A binder for this site has to cover a surface that offers few large side chains to hold. The target, a heavy-metal-associated domain-containing protein from Actinomycetes, presents a helix rich in glycine and alanine beside a strand with both greasy side chains and polar backbone groups. Burying such a surface means fitting its shape while compensating any polar group that loses its water. Nothing here comes from a binding experiment: the structures and outcomes are all computed.

Target sequence: MTETVYDVKGMTCGHCVASVTAEVGKIAGVTGVLVDLRSGAVTVSSTAPLTRSDVAAAVDEAGYELTGVRS

Starting design, a minibinder of 78 residues: SNLSPEEQEQEDRISLMIIYNLLLAVRDDPDADVSLREKREIAREALGRMDPASRYYERALRAAEEAERILRRREAAQ

Backbone model:
Amino acid sequence: MTETVYDVKGMTCGHCVASVTAEVGKIAGVTGVLVDLRSGAVTVSSTAPLTRSDVAAAVDEAGYELTGVRS
Amino acid sequence: SNLSPEEQEQEDRISLMIIYNLLLAVRDDPDADVSLREKREIAREALGRMDPASRYYERALRAAEEAERILRRREAAQ
């Protein structure tokens, strides 16, 4: 089990919670997604580490921009 | 078209995650810019996509009902 926090820019509405959760949740191995609108943090739980590229692509598909990774 | 059992479980898990995130947003971060109607609609759509026999359904239903309860309380306070 791995848990990684990502910074995502542009999340200002309730639909972004649903969109980001759906797109990131489709990545193989993802078991949980938690979106914090106030901070712009997206916490992803997975069975194995995800590549930044896969997460960035999912966030982009949802309509937003991955800007960083937190510990 | 029919989803495989694995695809159906993924769909139901994603729906639960969506509803749970909306509940937390309603509880912990009452953003004034987010429409209460939109939150209800998103939750209803996600719950409607789930198989009612899914092992995730009871949790999703409870989370949606709790979110609705909080939203009704806010409407009554206005």

At the start, the binder's first helix lays I14, M17, I18 and N21 across the site, with further contacts from its loop residues D29 and V34 and from I42 in its second helix. Each new design is compared with the working design, meaning the best so far.

The first design combines M to Y at position 17, I to W at position 18 and D to E at position 29, and is expected to be a weaker binder. Originally, binder M17 rests on target G32 and V33, binder I18 covers target A18 and T21, and binder D29 forms a salt bridge with target R38. The variant cannot be placed reliably. Its aromatic rings may crowd the interface, but no single substitution can be blamed, and none is kept.

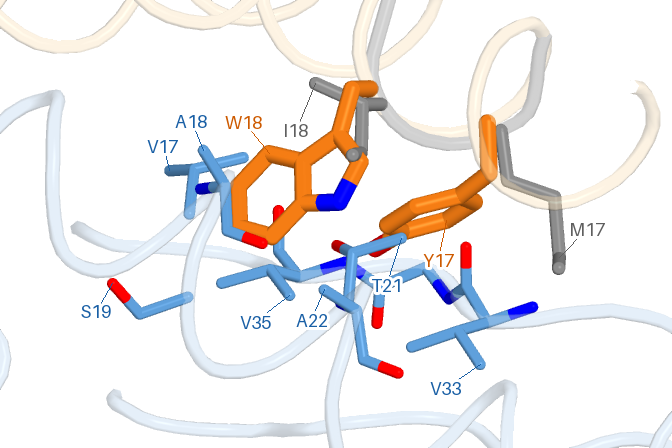
M to Y at position 17 and I to W at position 18, overlaid on the earlier pose near target A18, T21 and V33, with old side chains gray, new ones orange and target residues blue. Throughout, dashed lines are the polar contacts of just the one model drawn; the text counts only contacts that most of the models share.

Changing I to L at position 42 leaves predicted binding about the same. Isoleucine lies against target H15; leucine retains that contact and reaches target A18, while binder L24 meets target L34. The isomers seem interchangeable here, and isoleucine stays.

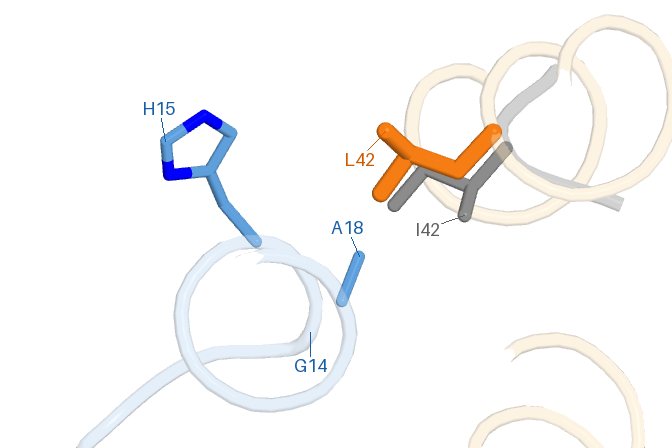
I to L at position 42, beside target G14, H15 and A18.

With I to D at position 14, the design is expected to be a weaker binder. The isoleucine spans target A22, G25 and K26, whereas the aspartate variant has no dependable pose. A nearby lysine might seem to invite an acid, but this patch probably needs nonpolar cover, which lysine's hydrocarbon stem can also accept.

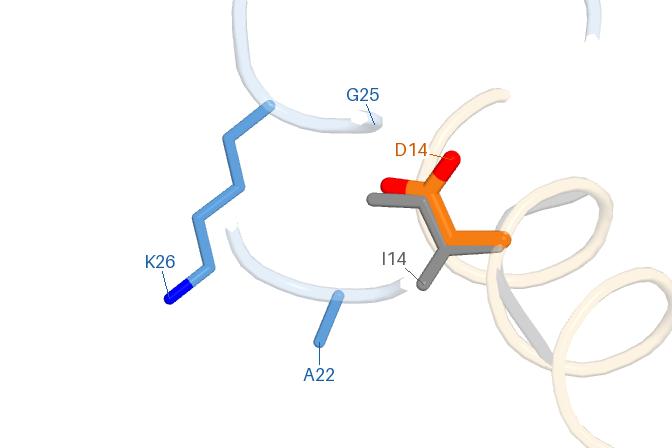
I to D at position 14, overlaid on the earlier pose beside target A22, G25 and K26.

A weaker binder is also expected from I to T at position 14. Isoleucine's fit against target A22, G25 and K26 again gives way to an uncertain placement. Threonine shares its branching but is smaller and polar, suggesting that avoiding a charge is not enough. Isoleucine remains.

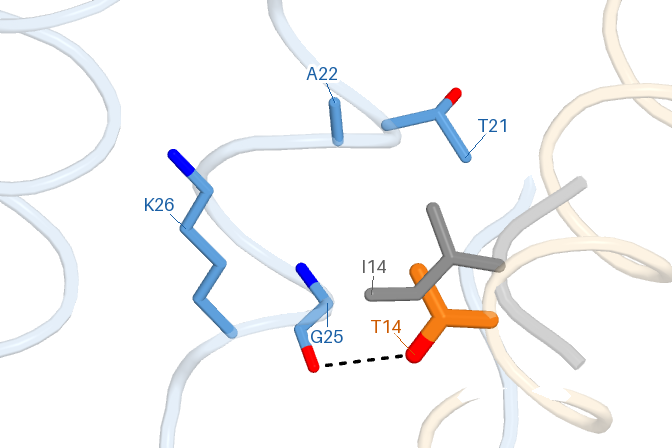
I to T at position 14, with target T21, A22, G25 and K26.

The design with I to M at position 42 is expected to bind about as well as the working design. Packing against target H15 is replaced by glancing contact with target G14 and A18. Since that costs little, this position probably contributes only modestly. The substitution is not adopted.

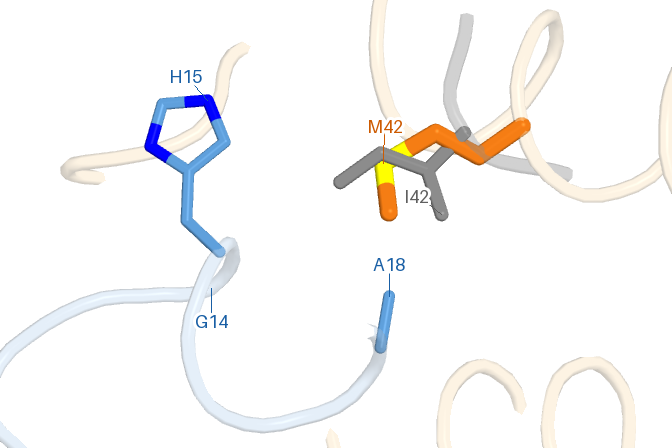
I to M at position 42, near target G14, H15 and A18.

Substituting I to E at position 18 is expected to give a weaker binder. Isoleucine sits on target A18 and T21, and with glutamate no trustworthy arrangement emerges. A carboxylate here would likely shed water without finding a positive partner, so the nonpolar residue, which stays, appears better suited.

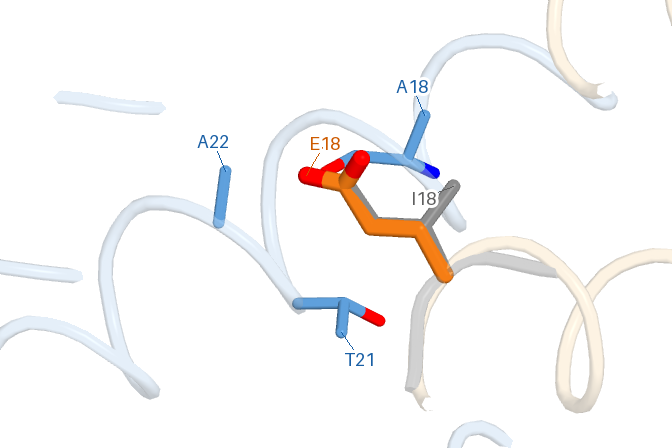
I to E at position 18, overlaid on the earlier pose near target A18, T21 and A22.

M to L at position 17 makes no appreciable difference to predicted binding. Methionine packs against target G32 and V33, while the shorter leucine only brushes these and target T21 and T31. Meanwhile binder R13 gains hydrogen bonds to the backbone of target G25 and V30, perhaps offsetting the looser fit. The starting sequence is still the working design.

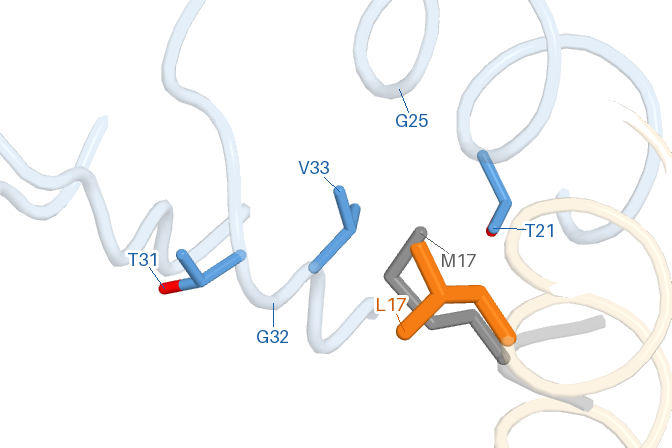
M to L at position 17, among target T21, G25, T31, G32 and V33.

With R to L at position 59, the design is expected to be a much stronger binder. Neither residue, in the binder's third helix, makes lasting contact with the target. The gains appear elsewhere: binder A25 settles against target L37, and binder E38 hydrogen-bonds to the backbone and side chain of target H15. Leucine may alter how the binder's helices sit together, though the contacts do not establish this. This becomes the working design.

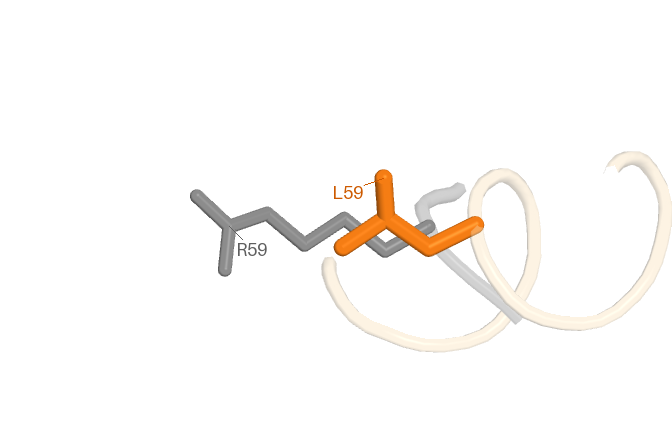
R to L at position 59, with no target residue near enough to draw.

Next, D to A at position 29 yields what is expected to be a weaker binder. In the working design this loop aspartate leans on target R38, whereas alanine has no persistent partner. Binder L22 gains contact with target V17, but binder E38 loses its bond to the backbone of target H15. Removing a negative charge beside arginine plausibly contributes, and aspartate is retained.

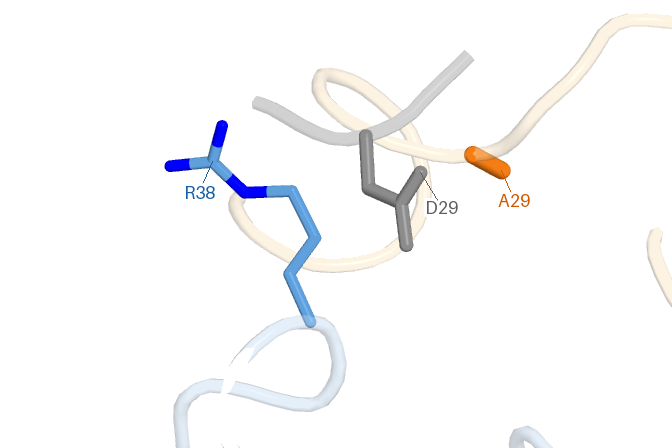
D to A at position 29, beside target R38.

Combining N to L at position 21, A to L at position 25 and D to G at position 28 is expected to produce a much weaker binder. Beforehand, binder N21 hydrogen-bonds to target T21 and the backbone of target V33 and V35, binder A25 touches target L37, and binder D28 grazes target R38. Afterwards the pose is unresolved. Leucine's side chain cannot form asparagine's bonds, and glycine can loosen a helix, but these effects cannot be separated. All are set aside.

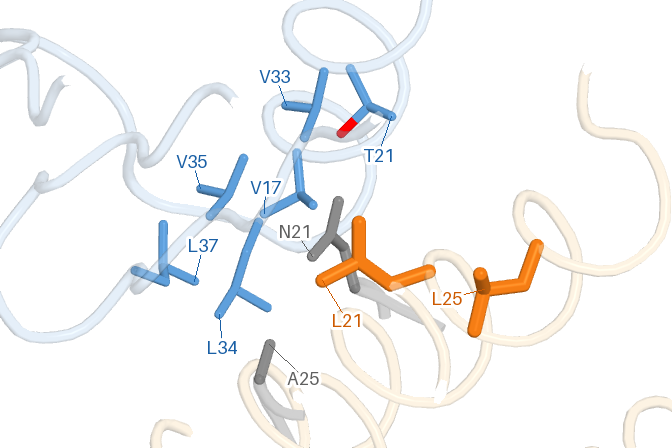
N to L at position 21 and A to L at position 25, facing target T21, V33, V35 and L37.

N to W at position 21, on its own, is expected to make a far weaker binder. Tryptophan contacts target V17 and bonds to the backbone of target V35, but lacks asparagine's bonds to target T21 and V33. Although binder Q10 and V34 gain contacts, binder I14, A25 and E38 lose interactions with target K26, L37 and H15, respectively. The large ring seems to disturb both the polar network and the surrounding fit, and it is dropped.

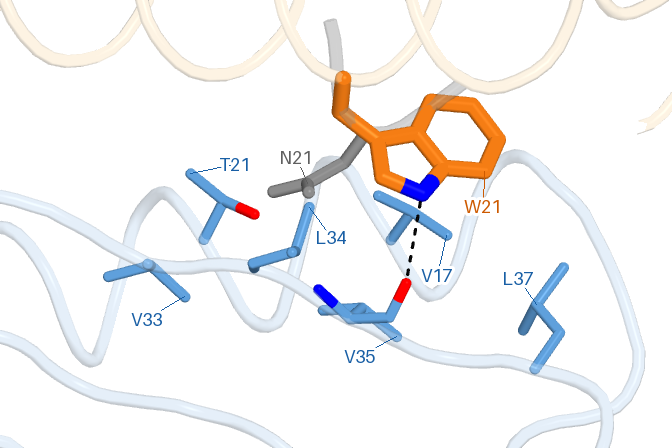
N to W at position 21, near target V17, T21, V33 and V35.

A much weaker binder is expected from D to L at position 29. Leucine lies on target L37, where aspartate met target R38. Binder A25 loses its own contact with target L37, and target H15 loses its backbone bond to binder E38 and its packing with binder I42. The new greasy contact may shift the binder at the expense of existing ones. Aspartate stays.

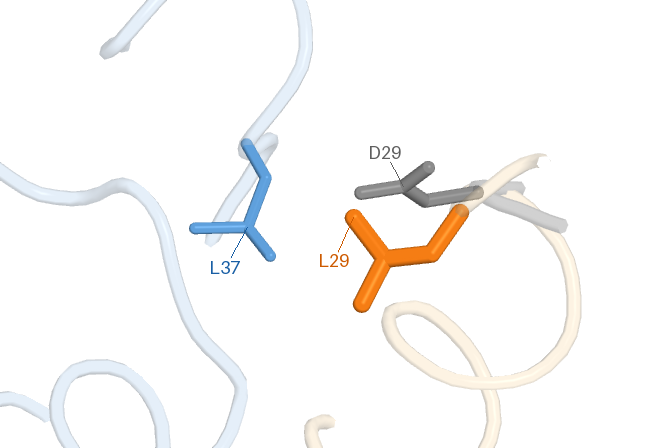
D to L at position 29 near target L37, with the old binder overlaid on the new pose.

The design carrying L to F at position 16 is expected to be a stronger binder. This position is in the first helix, yet neither side chain consistently touches the target, so the contacts leave the gain unexplained. F16 joins L59 in the working design.

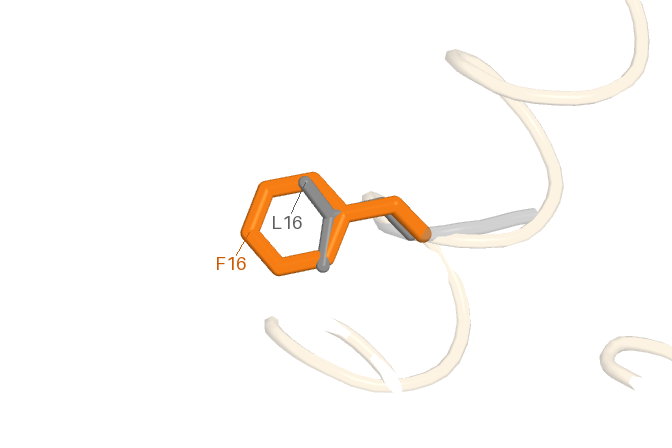
L to F at position 16, with no target residue close enough to show.

Together, M to W at position 17, K to F at position 39 and R to P at position 55 are expected to give a stronger binder. Tryptophan extends methionine's footprint on target G32 and V33 to target V30 and T31, plausibly because a flat ring can lie close over glycine. Binder positions 39, in the second helix, and 55, in a loop, have no steady target contact before or after. They may still matter indirectly, so the credit belongs to the group, which is carried forward.

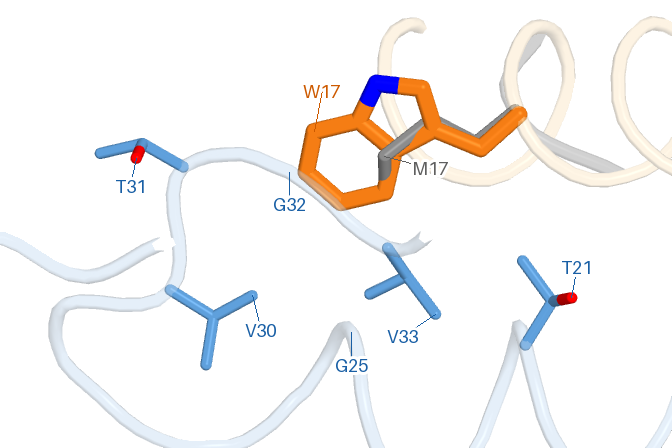
M to W at position 17, beside target V30, T31, G32 and V33.

After N to M at position 21, the design is expected to be a much weaker binder. Methionine nestles against target V17 and L34 but forfeits asparagine's hydrogen bonds to target T21, V33 and V35. Binder W17 and D33 pick up target T21 and C13, respectively, while binder A25 leaves target L37. Nonpolar packing apparently cannot replace the polar network, and asparagine is kept.

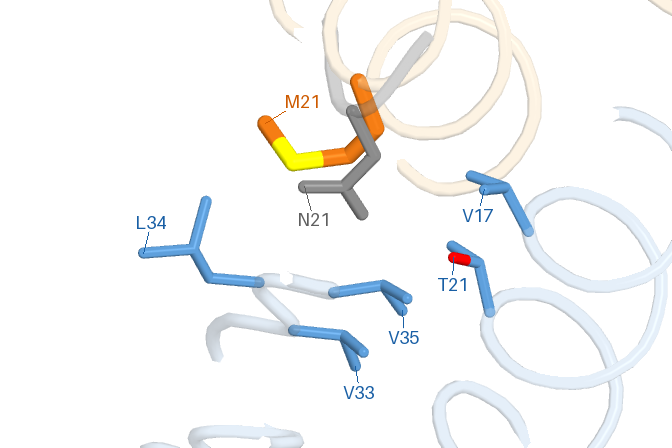
N to M at position 21, with target V17, T21, V33, L34 and V35.

A to L at position 25 is expected to result in a weaker binder. Both residues contact target L37. Binder Q10, W17 and N21 gain interactions, but binder E38 and I42 lose contact with target G14, and the former also loses its backbone bond to target H15. The extra bulk may tilt the second helix away, and alanine stays.

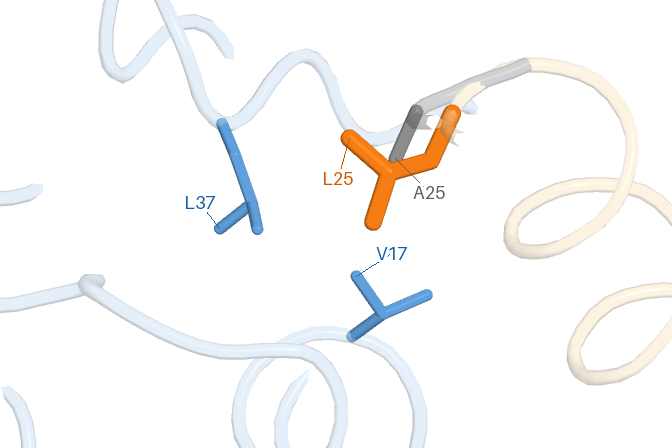
A to L at position 25, near target V17 and L37.

The best design overall carries L to F at position 16, M to W at position 17, K to F at position 39, R to P at position 55 and R to L at position 59. It is expected to be a much stronger binder than the start, and its interface is modelled with confidence.

Final sequence: SNLSPEEQEQEDRISFWIIYNLLLAVRDDPDADVSLREFREIAREALGRMDPASPYYELALRAAEEAERILRRREAAQ

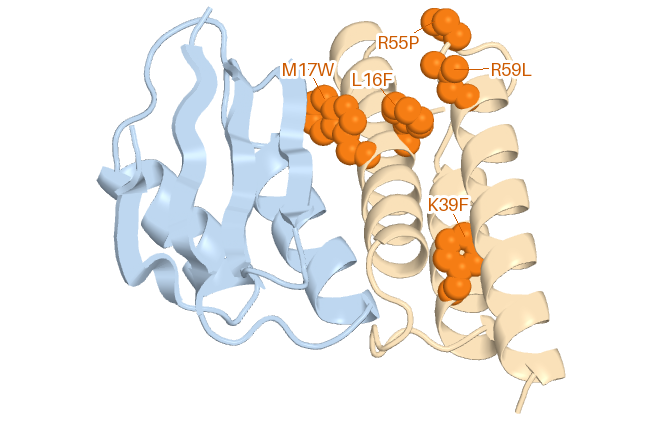
The whole final complex, with the target pale blue, the binder pale orange and side chains that differ from the start as orange spheres.

For this target, the predictions favor a binder helix with a precise polar center and nonpolar flanks. The center is asparagine at position 21, bonding to target T21 and the backbone of target V33 and V35. Isoleucines at positions 14 and 18 cover the target's helix, while position 17 accepts several hydrophobic residues, with tryptophan in the best combination. Small alanine suits position 25 against target L37, and aspartate suits position 29, forming a salt bridge with target R38 in the final model. Binder E38 supplies hydrogen bonds to target H15, while nearby position 42 tolerates isoleucine, leucine or methionine. Away from the contacts, the predictions favor leucine at position 59 and phenylalanine at position 16. They disfavor acids at positions 14 and 18, threonine at 14, larger nonpolar residues at 21 and 25, and nonpolar replacements at 29.